Designing a minibinder against ribosomal protein S18-alanine N-acetyltransferase

Target sequence: MIRRDMAEVLQIEDESFDFPWLEDDFIRCLRQRNCIGMCAEYEDRVVGFMIYELHKTRIYLLNLAVAEQMRRRGVGSQMIAKLIAKLSQQRRNRLLTEVRETNLDAQIFFRENGFRAISVLRGFYEDTPEDAYLMQYRHDPSTERRDSPMNRISRFAG

Starting binder sequence: MTNEEIIEESAREVRKILEGLGEKGAQAVMIAVAAFFKEAIEAATSPEEKAFLYALKRELIRVIYEAIRERQEETGTVKPPPFGASAQ

The target is ribosomal protein S18-alanine N-acetyltransferase, possibly one domain of it. Helices 2 and 3 of the 88-residue binder lie against a surface where the target's acidic D14, E15, D18, D25, E126 and D127 mix with its nonpolar F19 and L22. The binder's tail, a loop and a short strand, runs past target L62 and N63 toward N103, F109 and F110.

All structures and binding effects here are computed, and none of these binders has been made or tested. Each candidate is built from, and compared with, the best design so far, called the reference. Replacements are always in the binder.

1. Problem: What does Q27T+P82M+G84N do? Binder Q27 hydrogen-bonds to the backbone of target E126, the P82 backbone bonds to target W21, and G84 grazes target L62 and N63. Solution: The candidate is predicted to bind much more weakly. It has no reliable placement on the target, so contacts cannot identify the cause.

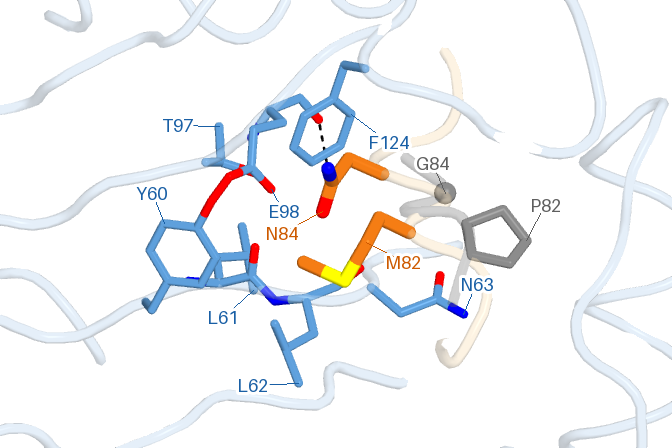
G84N and P82M near target L62, N63 and F124, with old side chains gray, new ones orange and target residues blue. Only one of the repeated predictions is pictured each time, with dashes for its possible hydrogen bonds; the text counts only contacts that most of the models share.

2. Problem: In helix 2, M30 and A34 both rest on target F19, while the terminal Q88 lies against target R71. How does M30F+A34V+Q88E fare? Solution: The calculation strongly disfavors it and finds no convincing complex. Bulkier side chains may crowd target F19, although the replacements cannot be judged separately.

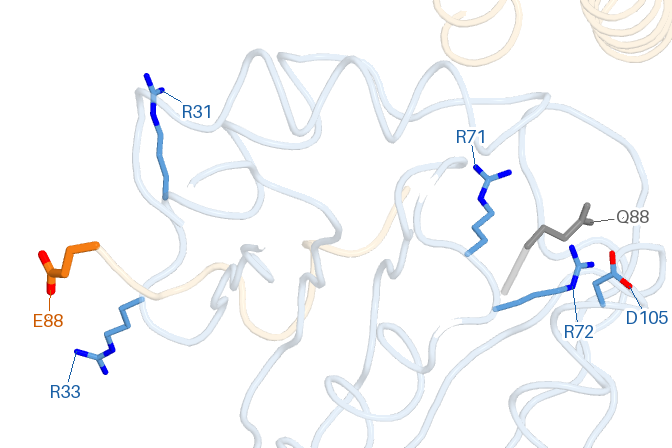
Q88E, overlaid on the reference's pose, with target R71 and R72.

3. Problem: Binder Y54 in helix 3 touches target D14 and E15, and S86 in the strand touches target F17. What follows from Y54K+S86E? Solution: The pair is expected to hurt badly. The bound arrangement is uncertain, but losing tyrosine's broad surface or putting a charge against phenylalanine could be costly.

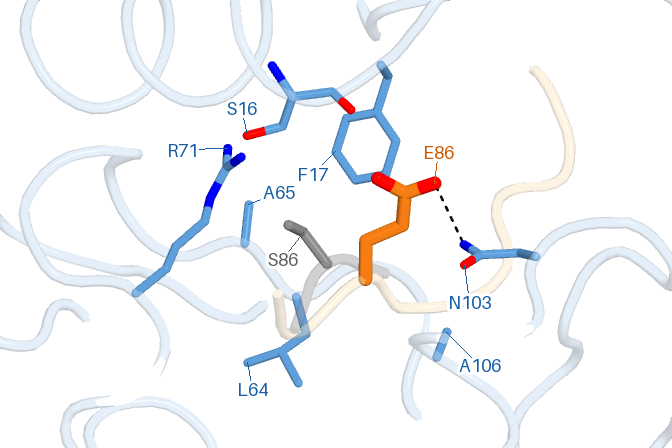
S86E with target F17, L64 and A65.

4. Problem: What about M30Q+K57G+F83W? Binder M30 contacts target F19 and D127, K57 brushes target D18, and F83 nestles against target L61, L62, N63 and E98. Solution: Predicted binding is much weaker, with no dependable structure. Glutamine is more polar than methionine, glycine can loosen a helix, and tryptophan needs extra room; any of these might contribute.

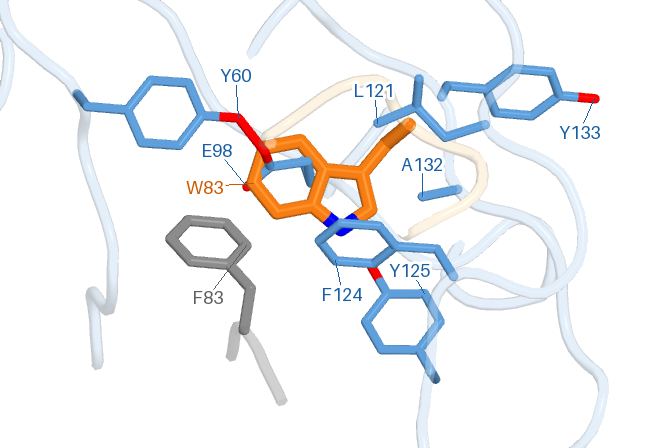
F83W, overlaid on the reference's pose, with target Y60, E98 and F124.

5. Problem: Binder I68 in helix 3 leans on target E126 and D127, and P82 also touches target E126. What is the effect of I68D+P82R? Solution: It is heavily disfavored by the calculation, which cannot place the binder with confidence. Repulsion between the new aspartate and the acidic target loop is a plausible cause.

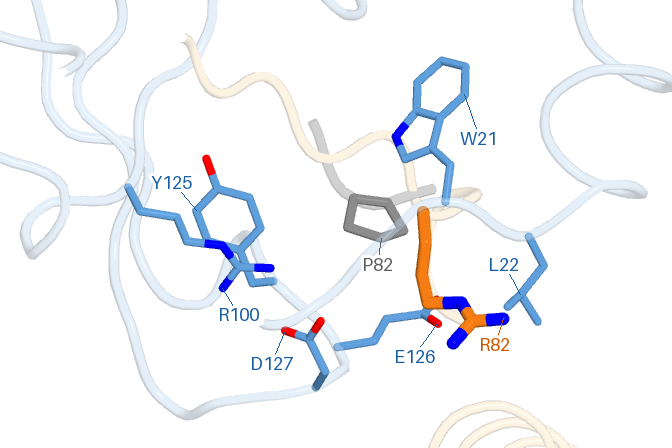
P82R with target W21, Y125 and E126.

6. Problem: Binder Y65 in helix 3 touches target L22 and E126 and hydrogen-bonds to target D127, while G84 makes only glancing contact. How does Y65R+G84E compare? Solution: It is predicted to bind much more tightly and becomes the reference. R65 forms salt bridges with target D25 and D127 and bonds to the backbone of target P20, whereas E84 has no persistent contact in this model. Binder K57 gains a bond to the target D18 backbone, while R69 loses its bridge to target D25 and K79 its bond to target Y125. Arginine's fit between the acids probably matters, though the gain belongs to the pair.

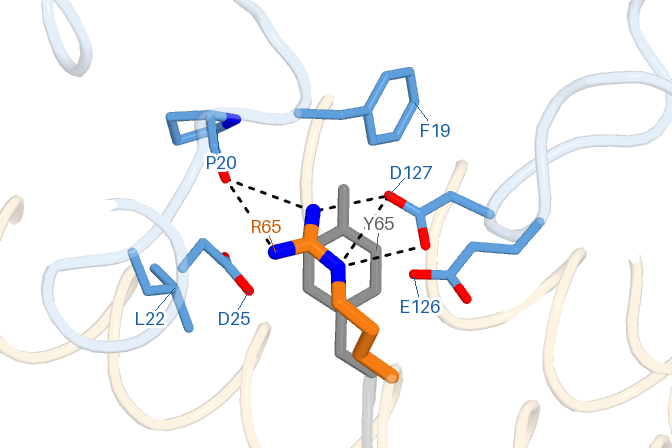
Y65R with target P20, D25 and D127.

7. Problem: Binder R65 now bridges target D25 and D127, and R69, a helical turn away, pairs with target E126. What happens with R65Y+R69Y? Solution: This is expected to hurt greatly, and no trustworthy complex emerges. Neutral tyrosines cannot form those salt bridges, which likely explains the loss.

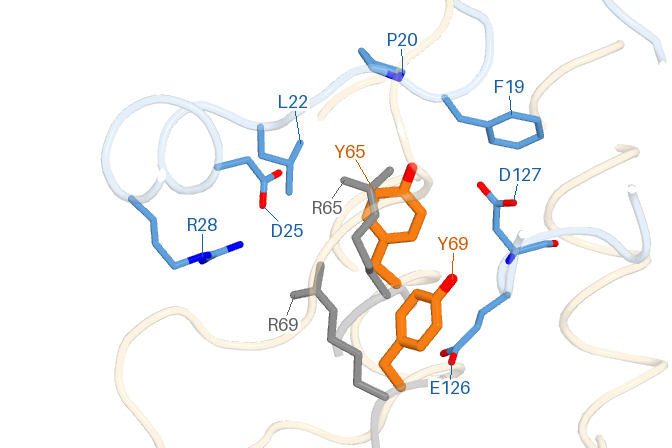
R65Y and R69Y with target D25, E126 and D127.

8. Problem: How does R62G+R69V fare, given that binder R62 rests on target L22 and R69 pairs with target E126? Solution: Modelled binding is far weaker, and the binder's position is unresolved. Valine cannot keep the salt bridge, and glycine may also destabilize helix 3.

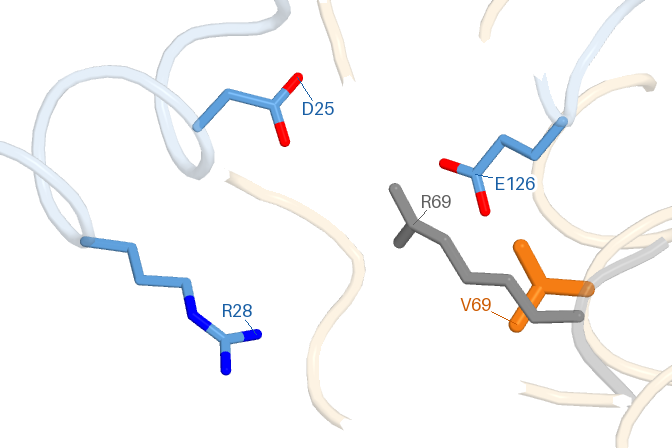
R69V with target D25, R28 and E126.

9. Problem: In helix 3, E48 has no lasting target contact and Y54 lies on target D14. What does E48K+Y54R bring? Solution: The candidate is predicted to bind more weakly. K48 remains unengaged, and R54 only skims target E15. Positive charge near an acid apparently need not make up for lost ring packing.

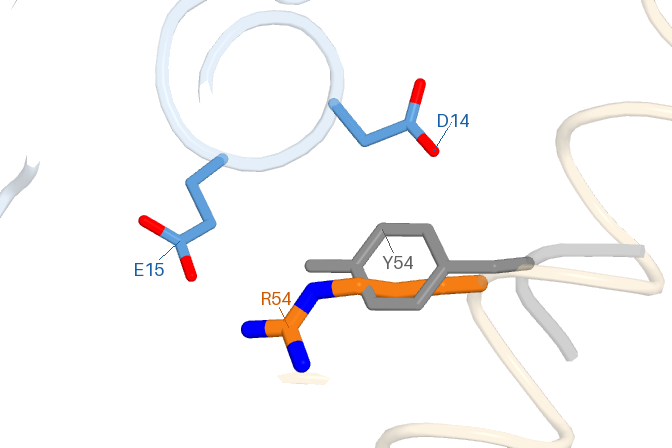
Y54R with target D14 and E15.

10. Problem: Binder I31 touches target T128, K57 bonds to the target D18 backbone, and A87 in the tail has no steady partner. What comes of I31V+K57T+A87R? Solution: The calculation strongly disfavors it and settles on no clear binding mode. The shorter side chains may fall short of their partners, or arginine may fit the tail's site poorly.

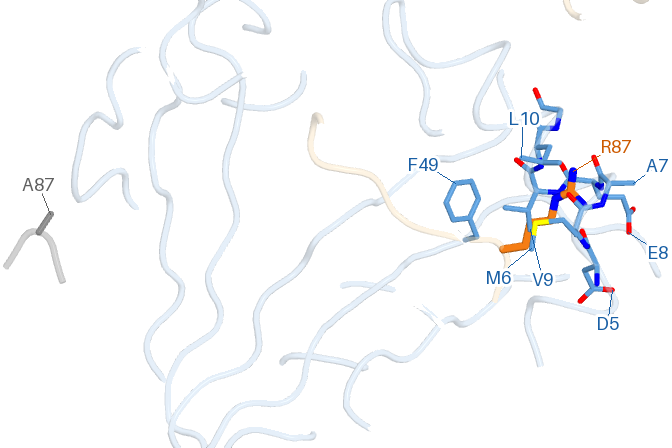
A87R, overlaid on the reference's pose, with target E8, V9 and F49.

11. Problem: Binder I68 sits against target D127, while P80 in the loop makes no sustained contact. What does I68L+P80R do? Solution: It is expected to help, and both replacements join the reference. L68 still touches target D127, and R80 grazes target E126. Binder Q72 gains a hydrogen bond to the target E126 backbone as Q27 loses its own. Leucine suits helices and arginine complements the acidic loop, but the contacts give no clear explanation.

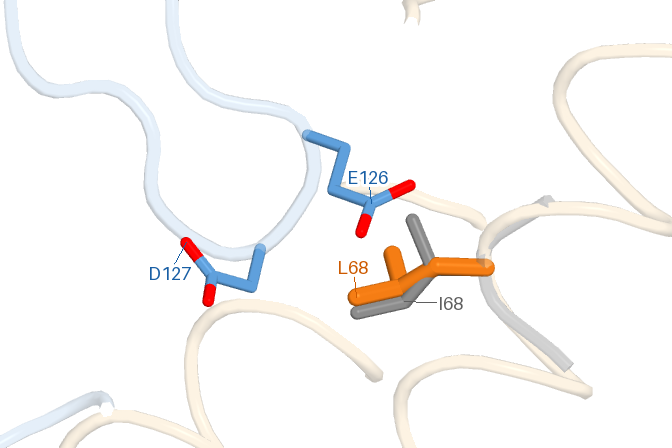
I68L with target E126 and D127.

12. Problem: In this reference, I61 in helix 3 covers target P20 and L22, and F83 touches target W21 and L62. How does I61T+F83M compare? Solution: Predicted binding is about the same, so the reference stays. T61 keeps only target L22, M83 reaches target L61, L62, T97 and E98, and binder Q88 gains a bond to target R72. Gains and losses may cancel.

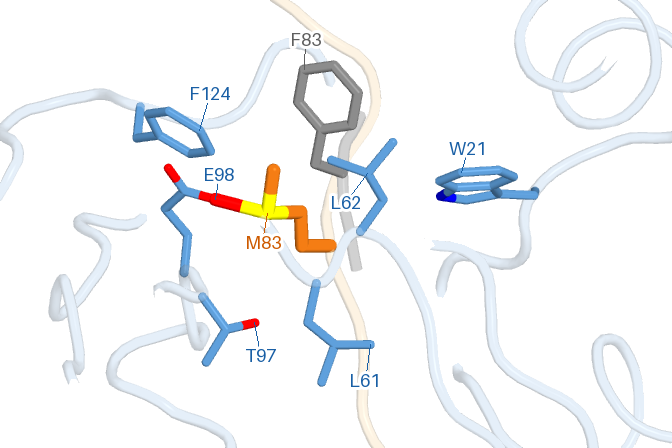
F83M with target L61, L62, T97 and E98.

13. Problem: What follows from R62W+P82R+A87I? Binder R62 touches target L22 and pairs with target D24, P82 contacts target W21 and E126, and A87 meets target L64 and F109. Solution: The calculation has no real preference, and the reference is kept. W62 stays on target L22, R82 lies against target F124 and Y125, and I87 shifts to target A106. This tolerance of P82R suggests that I68D was the greater burden in candidate 5.

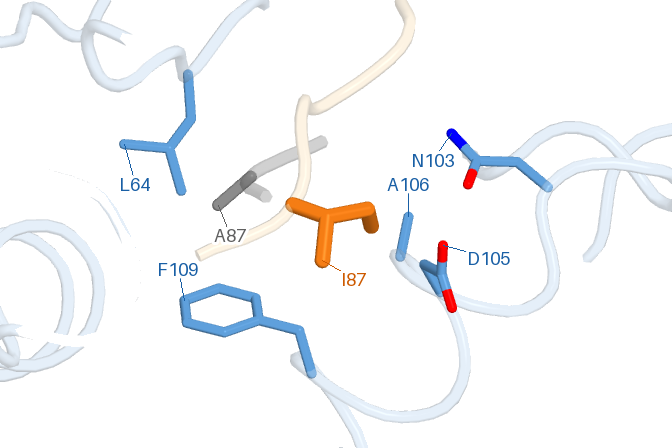
A87I with target L64, A106 and F109.

14. Problem: Binder Y54 rests on target D14 and E15, R80 brushes target E126, and P82 contacts target W21 and E126. What is the effect of Y54R+R80H+P82W? Solution: It is disfavored by the calculation. W82 preserves proline's contacts and H80 remains peripheral, but R54 hardly reaches the target acids. As in candidate 9, lost tyrosine packing is a reasonable suspect.

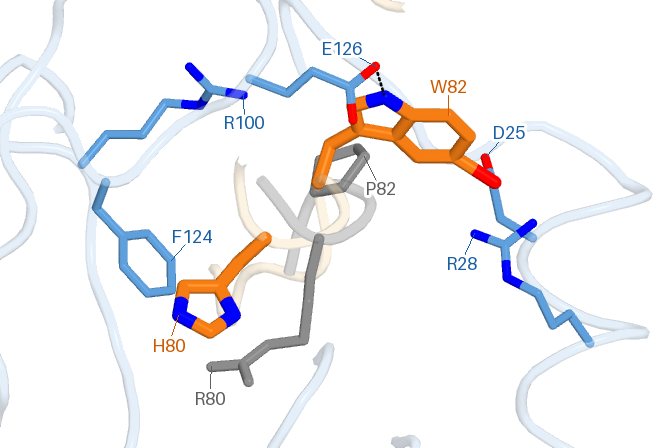
P82W and R80H with target F124 and E126.

15. Problem: Binder E84 now has a salt bridge to target R100 and backbone bonds to target L62 and N63. Binder R62 contacts target L22 and D24, and Q88 bonds to target S16 and R71. How does R62A+E84S+Q88S fare? Solution: Computed binding is essentially unchanged, and nothing is carried forward. A62 skims target L22, S84 makes backbone bonds to target L62 and L64, and S88 touches target G76 and F109. The strand may depend more on its backbone than on glutamate's charge.

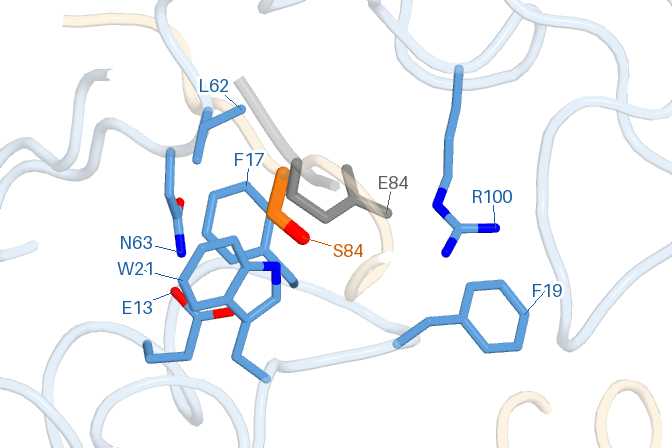
E84S with target F17, L62, N63 and R100.

16. Problem: Binder G22 in a loop and L56 in helix 3 have no stable target contacts, while F83 lies against target W21 and L62. What does G22D+L56E+F83A do? Solution: It is predicted to bind more tightly and becomes the reference. D22 and E56 stay off the interface, and A83 still touches target L62. Binder K38 gains a salt bridge to target D18 and Q27 regains its bond to target E126, which P82 no longer touches. A smaller residue at 83 may let the binder settle differently, but the new acids could also act indirectly.

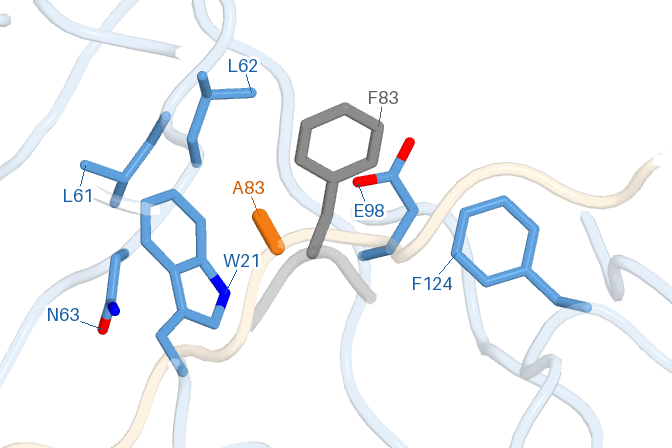
F83A with target W21 and L62.

17. Problem: Binder R62 touches target L22, and K79 grazes target E126. Binder R69 pairs with that glutamate but also sits near the positive target R28. What happens with R62D+R69E+K79T? Solution: The combination is expected to hurt greatly. D62 and T79 keep similar contacts, but E69 disengages, and binder Q88 loses a bond to target R72. The broken salt bridge and added negative charge probably outweigh any relief from target R28.

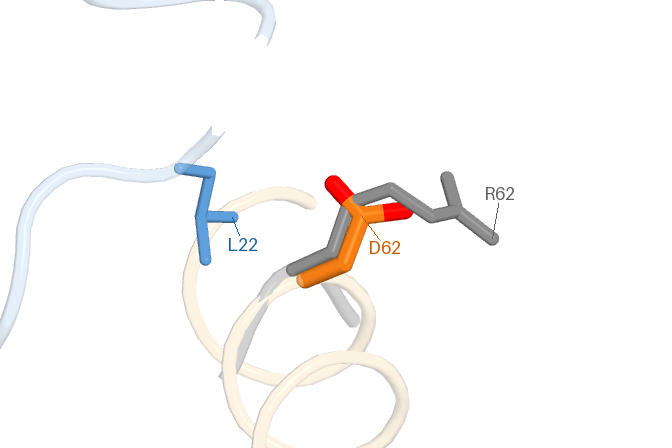
R62D with target L22.

The best design overall is candidate 16, which carries G22D+L56E+Y65R+I68L+P80R+F83A+G84E and is predicted to bind much more tightly than the start.

Final sequence: MTNEEIIEESAREVRKILEGLDEKGAQAVMIAVAAFFKEAIEAATSPEEKAFLYAEKRELIRVIREALRERQEETGTVKRPPAEASAQ

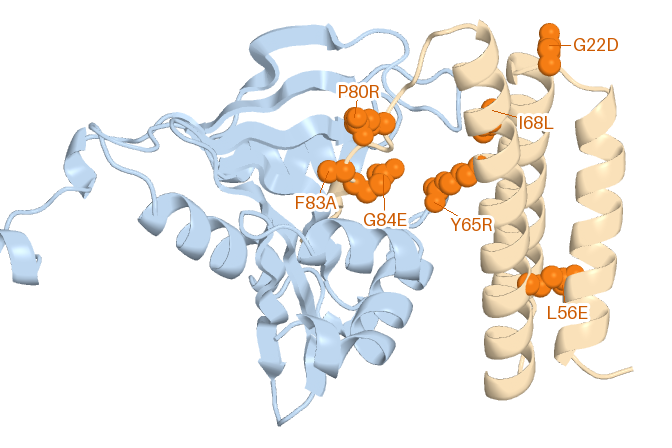
The final complex, with the target pale blue, the binder pale orange and side chains that differ from the start as orange spheres.

The predictions favor a binder whose positive side chains reach particular target acids: R65 between target D25 and D127, R69 at target E126, R58 at target D14 and K38 at target D18. Around these, the favored design packs M30 and a small A34 on target F19, I61 on target P20 and L22, L68 on target D127, and an aromatic Y54 on target D14 and E15. Its polar Q27, K57 and Q72 hydrogen-bond to the target backbone.

In the tail, the models favor backbone pairing of binder positions 84 and 86 with target L62 and L64, with alanines at 83, 85 and 87 against nonpolar target residues. Binder positions 62, 82, 83, 84 and 88 accept different side chains in some combinations. The calculation disfavors candidates that put acids at 68 or 69, remove R69, trade Y54 for a basic residue, introduce glycine into helix 3, or enlarge 30 and 34 together. Because every candidate combines replacements, these preferences for single positions remain inferences.